The target is the exodeoxyribonuclease 7 small subunit from Betaproteobacteria.

Target sequence: MDDPPITDMKFEAALAELEAIVHGMEDGKLDLEASIAAYRRGQELMKHCQRQLADAEQQVRVLENGQFRDVDPDSLDDR

Starting antibody Fv, with heavy and light chains each numbered sequentially: VH: EVQLLESGGGLVQPGGSLRLSCAASGFLFRYYEMSWVRQAPGKGLEWVSAISKSGGSTYYADSVKGRFTISRDNSKNTLYLQMNSLRAEDTAVYYCAKLAFLMKFFDFWGQGTLVTVSS VL: DIVMTQSPDSLAVSLGERATINCKSSQSPFSGFFGQDILAWYQQKPGQPPKLLIYWASDRASGVPDRFSGSGSGTDFTLTISSLQAEDVAVYYCQQYYKNIFTFGQGTKVEIK

Predicted starting complex, target first:
């Protein structure tokens, strides 16, 4: 278990790893086992990133309606 | 409520230039790929260009390569299309379109801005 | 160059009847990473921008009625409207993505007979 659980990853780190996986798979140089592993991890990272972004956008909507902040919403790291 | 509002269209002579803008709101703009898609009067949809979330990668249809430049300013939540060396066949409604996160299809579209290239 | 061909170019269907639109591509839109066909369908009503109906060949976008369904694989894809409503009068486009290029079909106009 060399990697931290995806659920603990910060959004930008998860997204960077996902983009690297997609690039590596598009190059077509992975063998079968590596391709299956890359696909599996990539799918989990994608779901994690999608959920984090949806949650952040919902929080931005709540803050704008509630007037709790007068600063622009920013990094998903603030979640 | 995702909103995309295009501006900058108008009448221009062949060989002229025009710059389109698209103001985005209702989503975290900096995390999404963006695109321009055009539609000539009475014709179908034609993809024009796309840009990565950072602006570091840009892609173009062959029909516009070397003449059009897509760019973005994430601090202003704005997408741009610089159109140079315009031709009559560039006459179209130009739509700003948002790609769904990490998925290669256009989940929201603006109302479009008309560009007319005519002598 | 990728070519996407829709058929028919137009069709007229009675209210409540089934409408079927085909899309054939010169290049399979299948992505090994997504495990899905990167194939979408859009609806464009007169005077309006396009609206996403279907993504990944068969998944309905949010708020799209159940009467819209997508199917197909390889290079042959289908949009079906199971019971045509008056508000479904529009032009329908298929679209794929392959290696940084987006391609649309030429469109299919659907009218009430």
């Amino acid at each position: 278990m060399d990697d931290p659980p995806i659920t603990d990853m910060k959004f930008e780190a998860a997204l960077a790893e996902l983009e690297a996986i997609v690039h590596g798979m598009e190059d077509g140089k992975l063998d079968l086992e590596a391709s299956i592993a890359a696909y599996r991890r990539g799918q989990e990272l994608m779901k994690h990133c999608q959920r984090q972004l949806a949650d952040a956008e919902q929080q931005v909507r709540v803050l704008e309606n509630g007037q709790f902040r007068d600063v622009d919403p920013d990094s998903l790291d603030d979640r | 409520e995702v909103q995309l509002l295009e501006s900058g269209g108008g009448l221009v002579q062949p060989g002229g230039s025009l710059r389109l803008s698209c103001a985005a709101s209702g989503f975290l703009f900096r995390y999404y790929e963006m695109s321009w898609v055009r539609q000539a009067p009475g014709k179908g949809l034609e993809w024009v260009s796309a840009i990565s979330k950072s602006g570091g990668s840009t892609y173009y249809a062959d029909s516009v390569k070397g003449r059009f430049t897509i760019s973005r300013d994430n601090s202003k939540n704005t997408l741009y299309l610089q159109m140079n060396s315009l031709r009559a066949e560039d006459t179209a409604v130009y739509y700003c379109a948002k790609l769904a996160f990490l998925m290669k299809f256009f989940d929201f579209w603006g109302q479009g801005t008309l560009v007319t290239v005519s002598s | 160059d990728i070519v996407m061909t829709q058929s028919p170019d137009s069709l007229a269907v009675s209210l409540g009847e089934r409408a079927t639109i085909n899309c054939k591509s010169s290049q399979s839109p299948f992505s090994g990473f997504f495990g899905q066909d990167i194939l979408a369908w859009y609806q464009q009503k007169p005077g309006q921008p396009p609206k996403l109906l279907i993504y990944w060949a068969s998944d309905r976008a949010s708020g799209v009625p159940d009467r819209f369904s997508g199917s197909g694989s390889g290079t042959d894809f289908t949009l079906t409207i199971s019971s045509l409503q008056a508000e479904d009068v529009a032009v329908y486009y298929c679209q794929q993505y392959y290696k940084n290029i987006f391609t649309f079909g030429q469109g299919t106009k659907v009218e009430i007979k």

All structures and binding outcomes here are computational predictions, and none has been measured.

## Variant 1: heavy L28T

With heavy L28T, the antibody is predicted to grip the target less well than the starting design, which remains the current lead. Heavy Leu28, in CDR-H1, rests against target Leu53 and Glu57 and makes a backbone hydrogen bond to the latter. The variant cannot be placed reliably, so its contacts are unknown, but the shorter, more polar threonine probably covers this patch poorly.

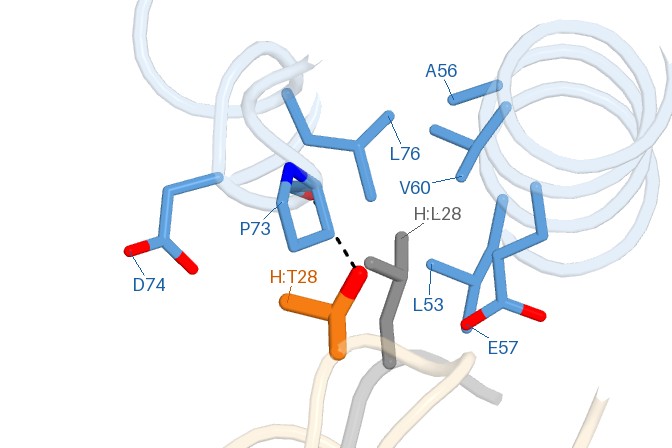
Heavy L28T near target Leu53, Ala56 and Glu57, with the old side chain gray, the new one orange and target residues blue. Throughout, dashed lines are the polar contacts of just the one model drawn; the discussion ignores those that don't recur across predictions.

## Variant 2: heavy L99Q + A100P, light F30L

Compared with the current lead, the variant carrying heavy L99Q + A100P and light F30L has equivalent predicted binding and is not kept. None of these positions holds a steady target contact before or after. Light Phe34 gains contact with target Tyr39, Gly42 and Gln43, while light Phe33 loses target Leu18 and its backbone hydrogen bond to target Gln43. The gains and losses may cancel.

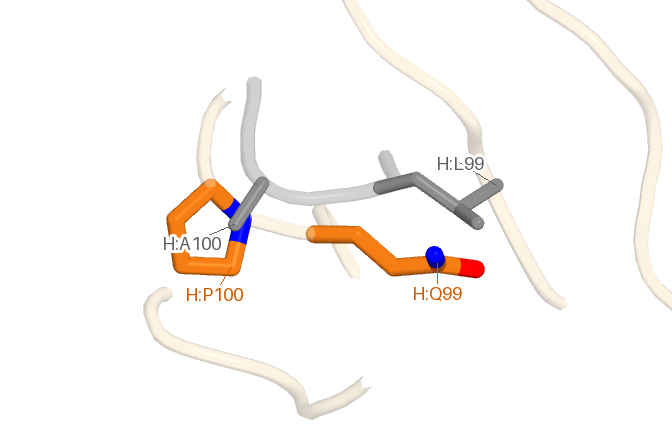
Heavy L99Q + A100P, with no target residue close enough to draw.

## Variant 3: heavy L28T + Y32S

Heavy L28T + Y32S takes predicted binding far below the current lead. Heavy Tyr32 lies against target Leu53 and hydrogen-bonds to target Glu57, and serine is probably too short for either role. No dependable complex emerges, but the larger loss than with L28T alone suggests that heavy position 32 matters.

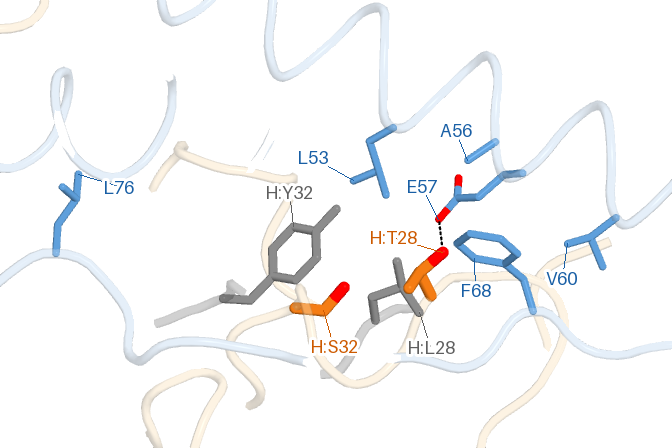
Heavy L28T + Y32S beside target Leu53, Ala56, Glu57 and Val60.

## Variant 4: heavy L28T + Y32W

With heavy L28T + Y32W, the modelled grip is far weaker than the current lead's, and the placement is again uncertain. Tryptophan keeps heavy position 32 aromatic, yet this pair also fares worse than L28T alone. The space beside target Leu53 may suit a single ring better than a bulky indole.

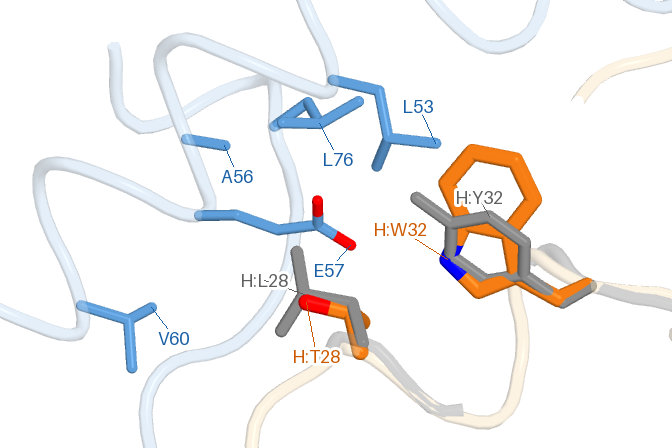
Heavy L28T + Y32W, laid onto the earlier design's pose, near target Leu53, Ala56 and Glu57.

## Variant 5: heavy F101N, light G32V

The variant with heavy F101N and light G32V is computed to bind far worse than the current lead, and has no trustworthy pose. Heavy Phe101, in CDR-H3, nestles among target Phe11, Cys49, Gln50 and Leu53, whereas light Gly32 only grazes target Met25 and Tyr39. Putting a polar amide into that largely nonpolar site is the likelier cause, though neither substitution is tested alone.

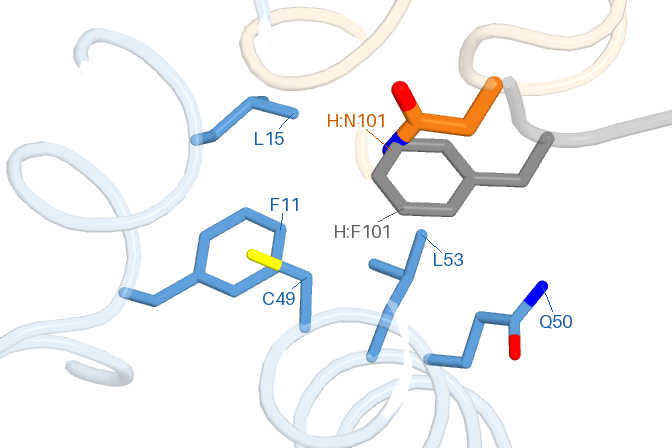
Heavy F101N among target Phe11, Leu15, Cys49, Gln50 and Leu53.

## Variant 6: heavy K53S

Heavy K53S raises predicted binding, and this variant becomes the current lead. Heavy Lys53, in CDR-H2, forms a salt bridge with target Glu19, while serine only brushes target Leu15 and Glu19. Light Phe33 gains packing against target Gln43, but heavy Leu28 and Tyr31 lose their hydrogen bonds to the target. These contacts do not readily explain the gain. Possibly the salt bridge fails to repay the cost of ordering and desolvating a long, charged side chain.

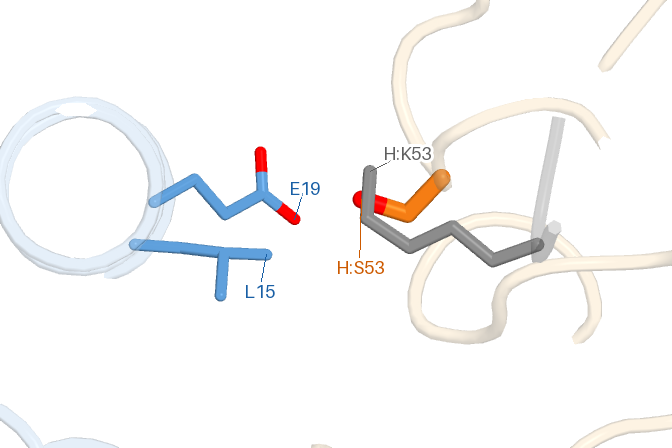
Heavy K53S beside target Leu15 and Glu19.

## Variant 7: light F33I + Y97Q

With light F33I + Y97Q, the antibody is expected to hold the target far less well than the current lead does. Light Phe33, in CDR-L1, spans target Leu18, Val22, Gly42 and Gln43, while light Tyr97, in CDR-L3, just reaches target Glu26. The new contacts cannot be assigned. Branched isoleucine may be unable to bridge the helices as a flat ring does, although Y97Q could contribute.

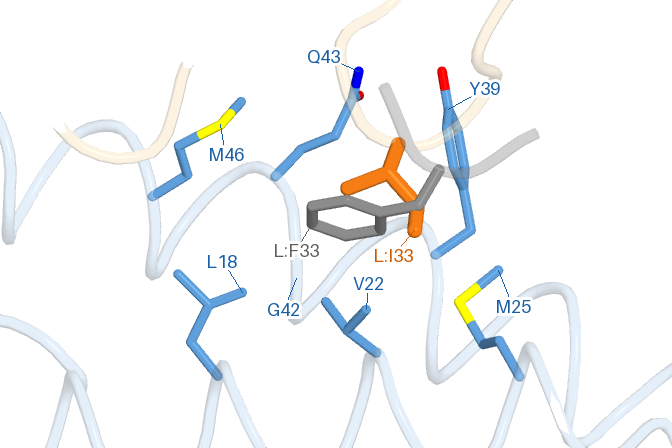
Light F33I among target Leu18, Val22, Met25, Gly42 and Gln43.

## Variant 8: heavy Y31L + F101L + L102N

Against the current lead, the heavy Y31L + F101L + L102N variant shows far poorer predicted binding, with no settled pose. Heavy Tyr31 and Phe101 both cover target Phe11 and Leu53, and heavy Leu102 meets target Leu18 and Met46. Removing both rings and adding an amide probably strips away hydrophobic packing, but the loss cannot be apportioned.

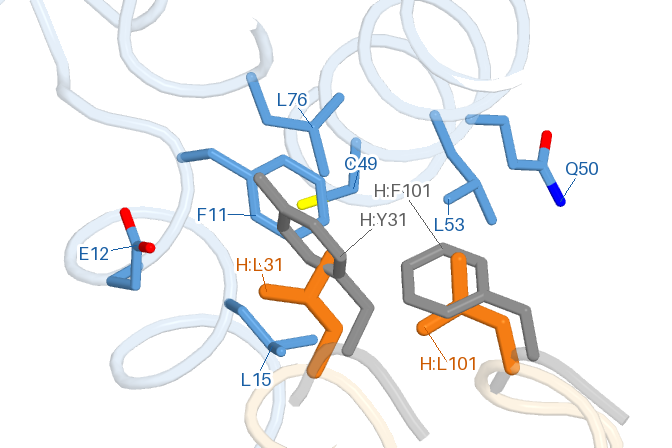
Heavy Y31L + F101L near target Phe11, Leu15, Cys49 and Leu53.

## Variant 9: heavy Y32F, light G32I

Heavy Y32F with light G32I lifts modelled binding above the current lead, and both are carried forward. Heavy Phe32 stays against target Leu53 without the hydrogen bond to target Glu57, suggesting that the ring matters more than the hydroxyl. Light Ile32 adds a nonpolar contact with target Met25, whereas glycine only skimmed target Tyr39. Either substitution may supply the gain.

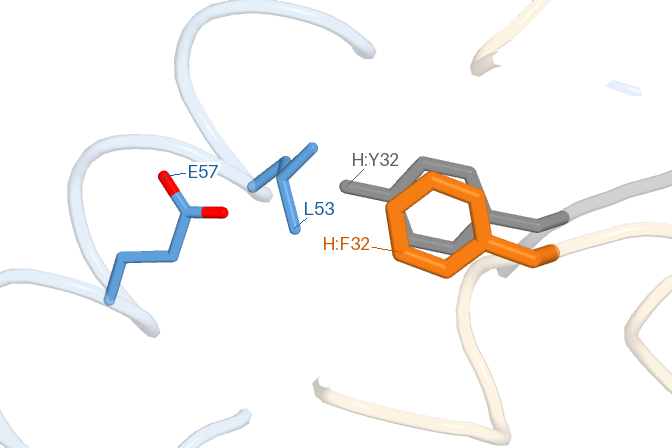
Heavy Y32F beside target Leu53 and Glu57.

## Variant 10: heavy Y31F + F32Y, light N100S

With heavy Y31F + F32Y and light N100S, the predicted grip is about the same, so the current lead stands. Both heavy-chain rings keep their partners, consistent with their hydroxyls being optional at this stage. Light position 100 remains at the fringe of target His23, and a new contact between light Lys99 and target Glu26 brings no evident benefit.

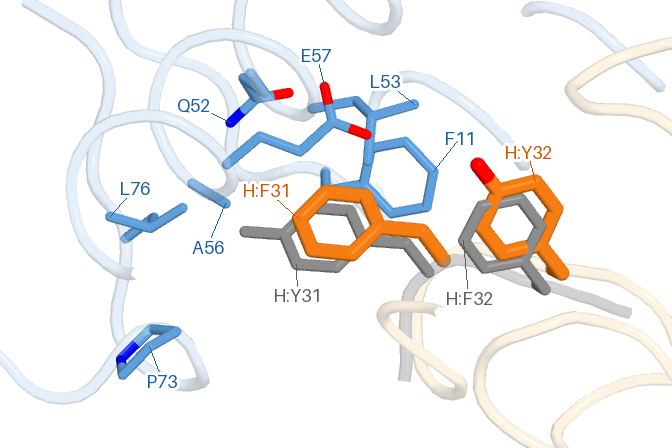
Heavy Y31F + F32Y near target Phe11, Leu53, Ala56 and Glu57.

## Variant 11: heavy E33Q + M103Q

The heavy E33Q + M103Q variant is computed to bind better than the current lead and replaces it. Heavy Glu33, in CDR-H1, holds a negative charge close to target Glu19, and glutamine offers a similar shape without that charge. Neither new glutamine contacts the target steadily, nor does the original heavy Met103. Relief of repulsion is a plausible explanation, though an indirect effect of M103Q cannot be excluded.

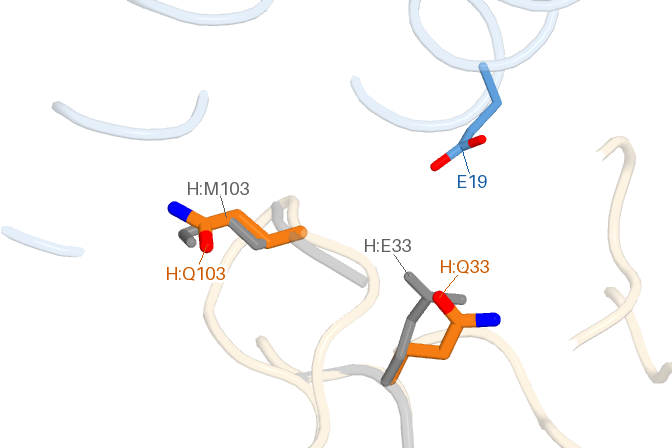
Heavy E33Q + M103Q with target Glu19.

## Variant 12: heavy S54G, light F33Y

Heavy S54G with light F33Y sends predicted binding far below the current lead. Heavy Gly54 largely gives up serine's contact with target Glu12. Light Tyr33 stays in the phenylalanine's site and hydrogen-bonds to target Gly42 and Gln43, while light Ile32 parts from target Met25. Burying a hydroxyl may cost more than the new bonds return, but the two substitutions are not separated.

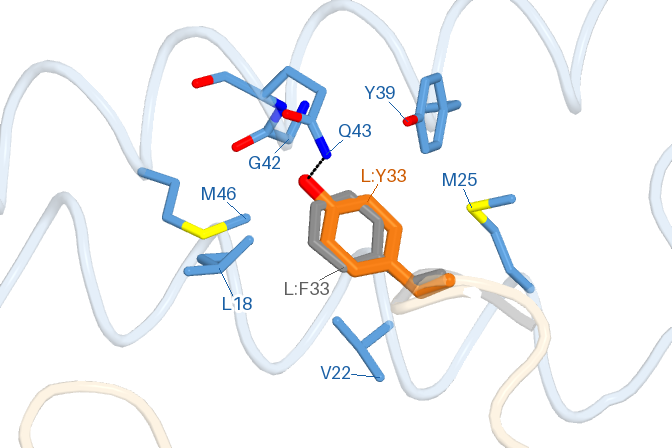
Light F33Y among target Leu18, Val22, Met25, Gly42 and Gln43.

## Variant 13: light N100S + I101R

With light N100S + I101R, the modelled grip roughly matches the current lead's, and neither substitution is kept. In CDR-L3, light position 100 only skirts target His23 with either side chain, and light position 101 forms no lasting contact. Both appear peripheral in this pose.

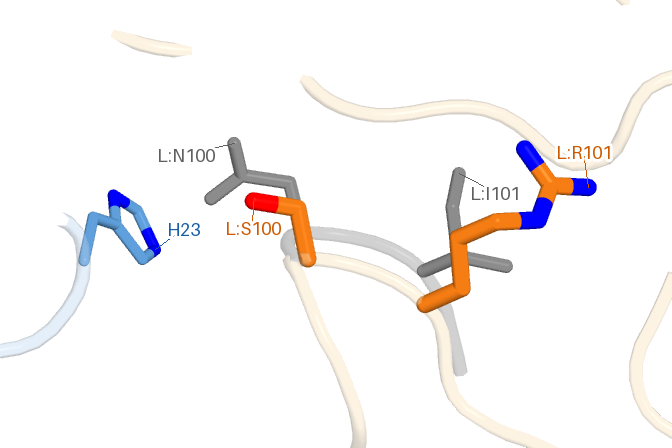
Light N100S + I101R near target His23.

## Variant 14: heavy L102I, light Y97F + K99H

The variant with heavy L102I and light Y97F + K99H has better predicted binding and becomes the current lead. Heavy Ile102 meets target Leu15, Leu18 and Met46, whereas leucine lay against target Cys49. Light Phe97 settles against target Glu26, replacing tyrosine's faint contacts with target Glu19 and His23. Light His99 trades lysine's salt bridge with target Asp27 for a backbone-to-backbone hydrogen bond with target Glu26.

The pose also shifts, and heavy Tyr31 engages target Glu12 and Leu15. The gain may therefore reflect a better overall fit, with no single substitution identifiable as its source.

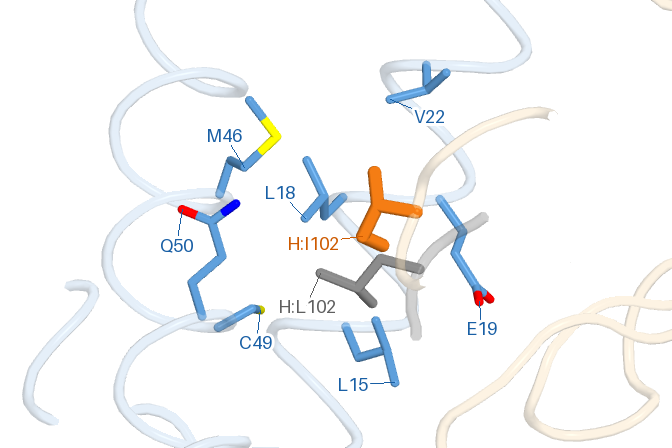
Heavy L102I among target Leu15, Leu18, Met46 and Cys49.

## Variant 15: heavy F32T + F101M

Heavy F32T + F101M lowers predicted binding sharply from the current lead. Heavy Thr32 loses the ring's contact with target Leu53. Heavy Met101 retains target Cys49, Gln50 and Leu53 but misses target Phe11 and Leu15. Both losses may count, and the second suggests that a flexible nonpolar chain cannot cover the same breadth as a ring.

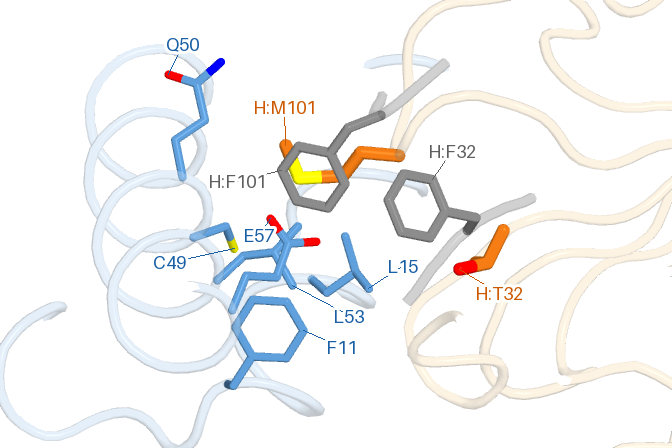
Heavy F32T + F101M near target Phe11, Leu15, Cys49, Gln50 and Leu53.

## The resulting design

Variant 14 is the best overall, with predicted binding far better than the start and a confidently modelled interface. It carries heavy Y32F + E33Q + K53S + L102I + M103Q and light G32I + Y97F + K99H.

Final sequence: VH: EVQLLESGGGLVQPGGSLRLSCAASGFLFRYFQMSWVRQAPGKGLEWVSAISSSGGSTYYADSVKGRFTISRDNSKNTLYLQMNSLRAEDTAVYYCAKLAFIQKFFDFWGQGTLVTVSS VL: DIVMTQSPDSLAVSLGERATINCKSSQSPFSIFFGQDILAWYQQKPGQPPKLLIYWASDRASGVPDRFSGSGSGTDFTLTISSLQAEDVAVYYCQQFYHNIFTFGQGTKVEIK

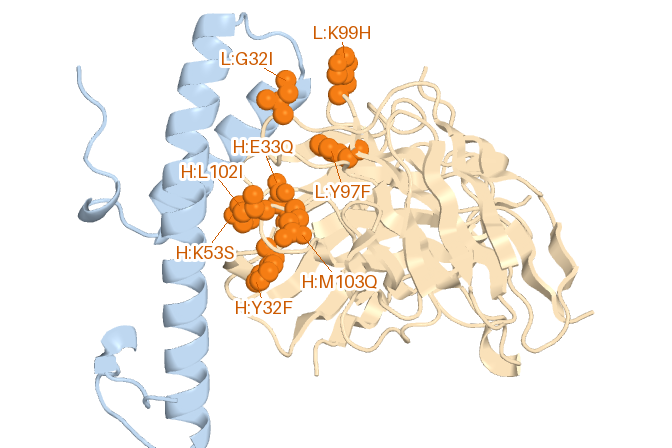
The whole final complex, with the target pale blue, the antibody pale orange and side chains that differ from the start as orange spheres.

The predictions favor aromatic rings laid across the target's nonpolar helical face. Heavy Phe101 spans target Phe11, Leu15 and Leu53, supported by phenylalanine or tyrosine at heavy positions 31 and 32, while light Phe33 covers target Val22, Met25, Gly42 and Met46. Aliphatic side chains suit heavy positions 28 and 102. Near target Glu19, the predictions prefer neutral polar residues: in the final model, heavy Gln33 rests against it and heavy Ser53 hydrogen-bonds to it. Light Ser31, Phe97, His99 and Asn100 hold the polar edge around target His23 and Glu26.

The same predictions argue against threonine at heavy position 28 and lysine at heavy position 53. Less directly, since these substitutions come in combinations, they discourage an acid at heavy position 33, tryptophan at heavy position 32, tyrosine at light position 33, and nonaromatic replacements for the central rings. On this target, they favor preserving close nonpolar packing over adding a hydrogen bond or keeping a salt bridge.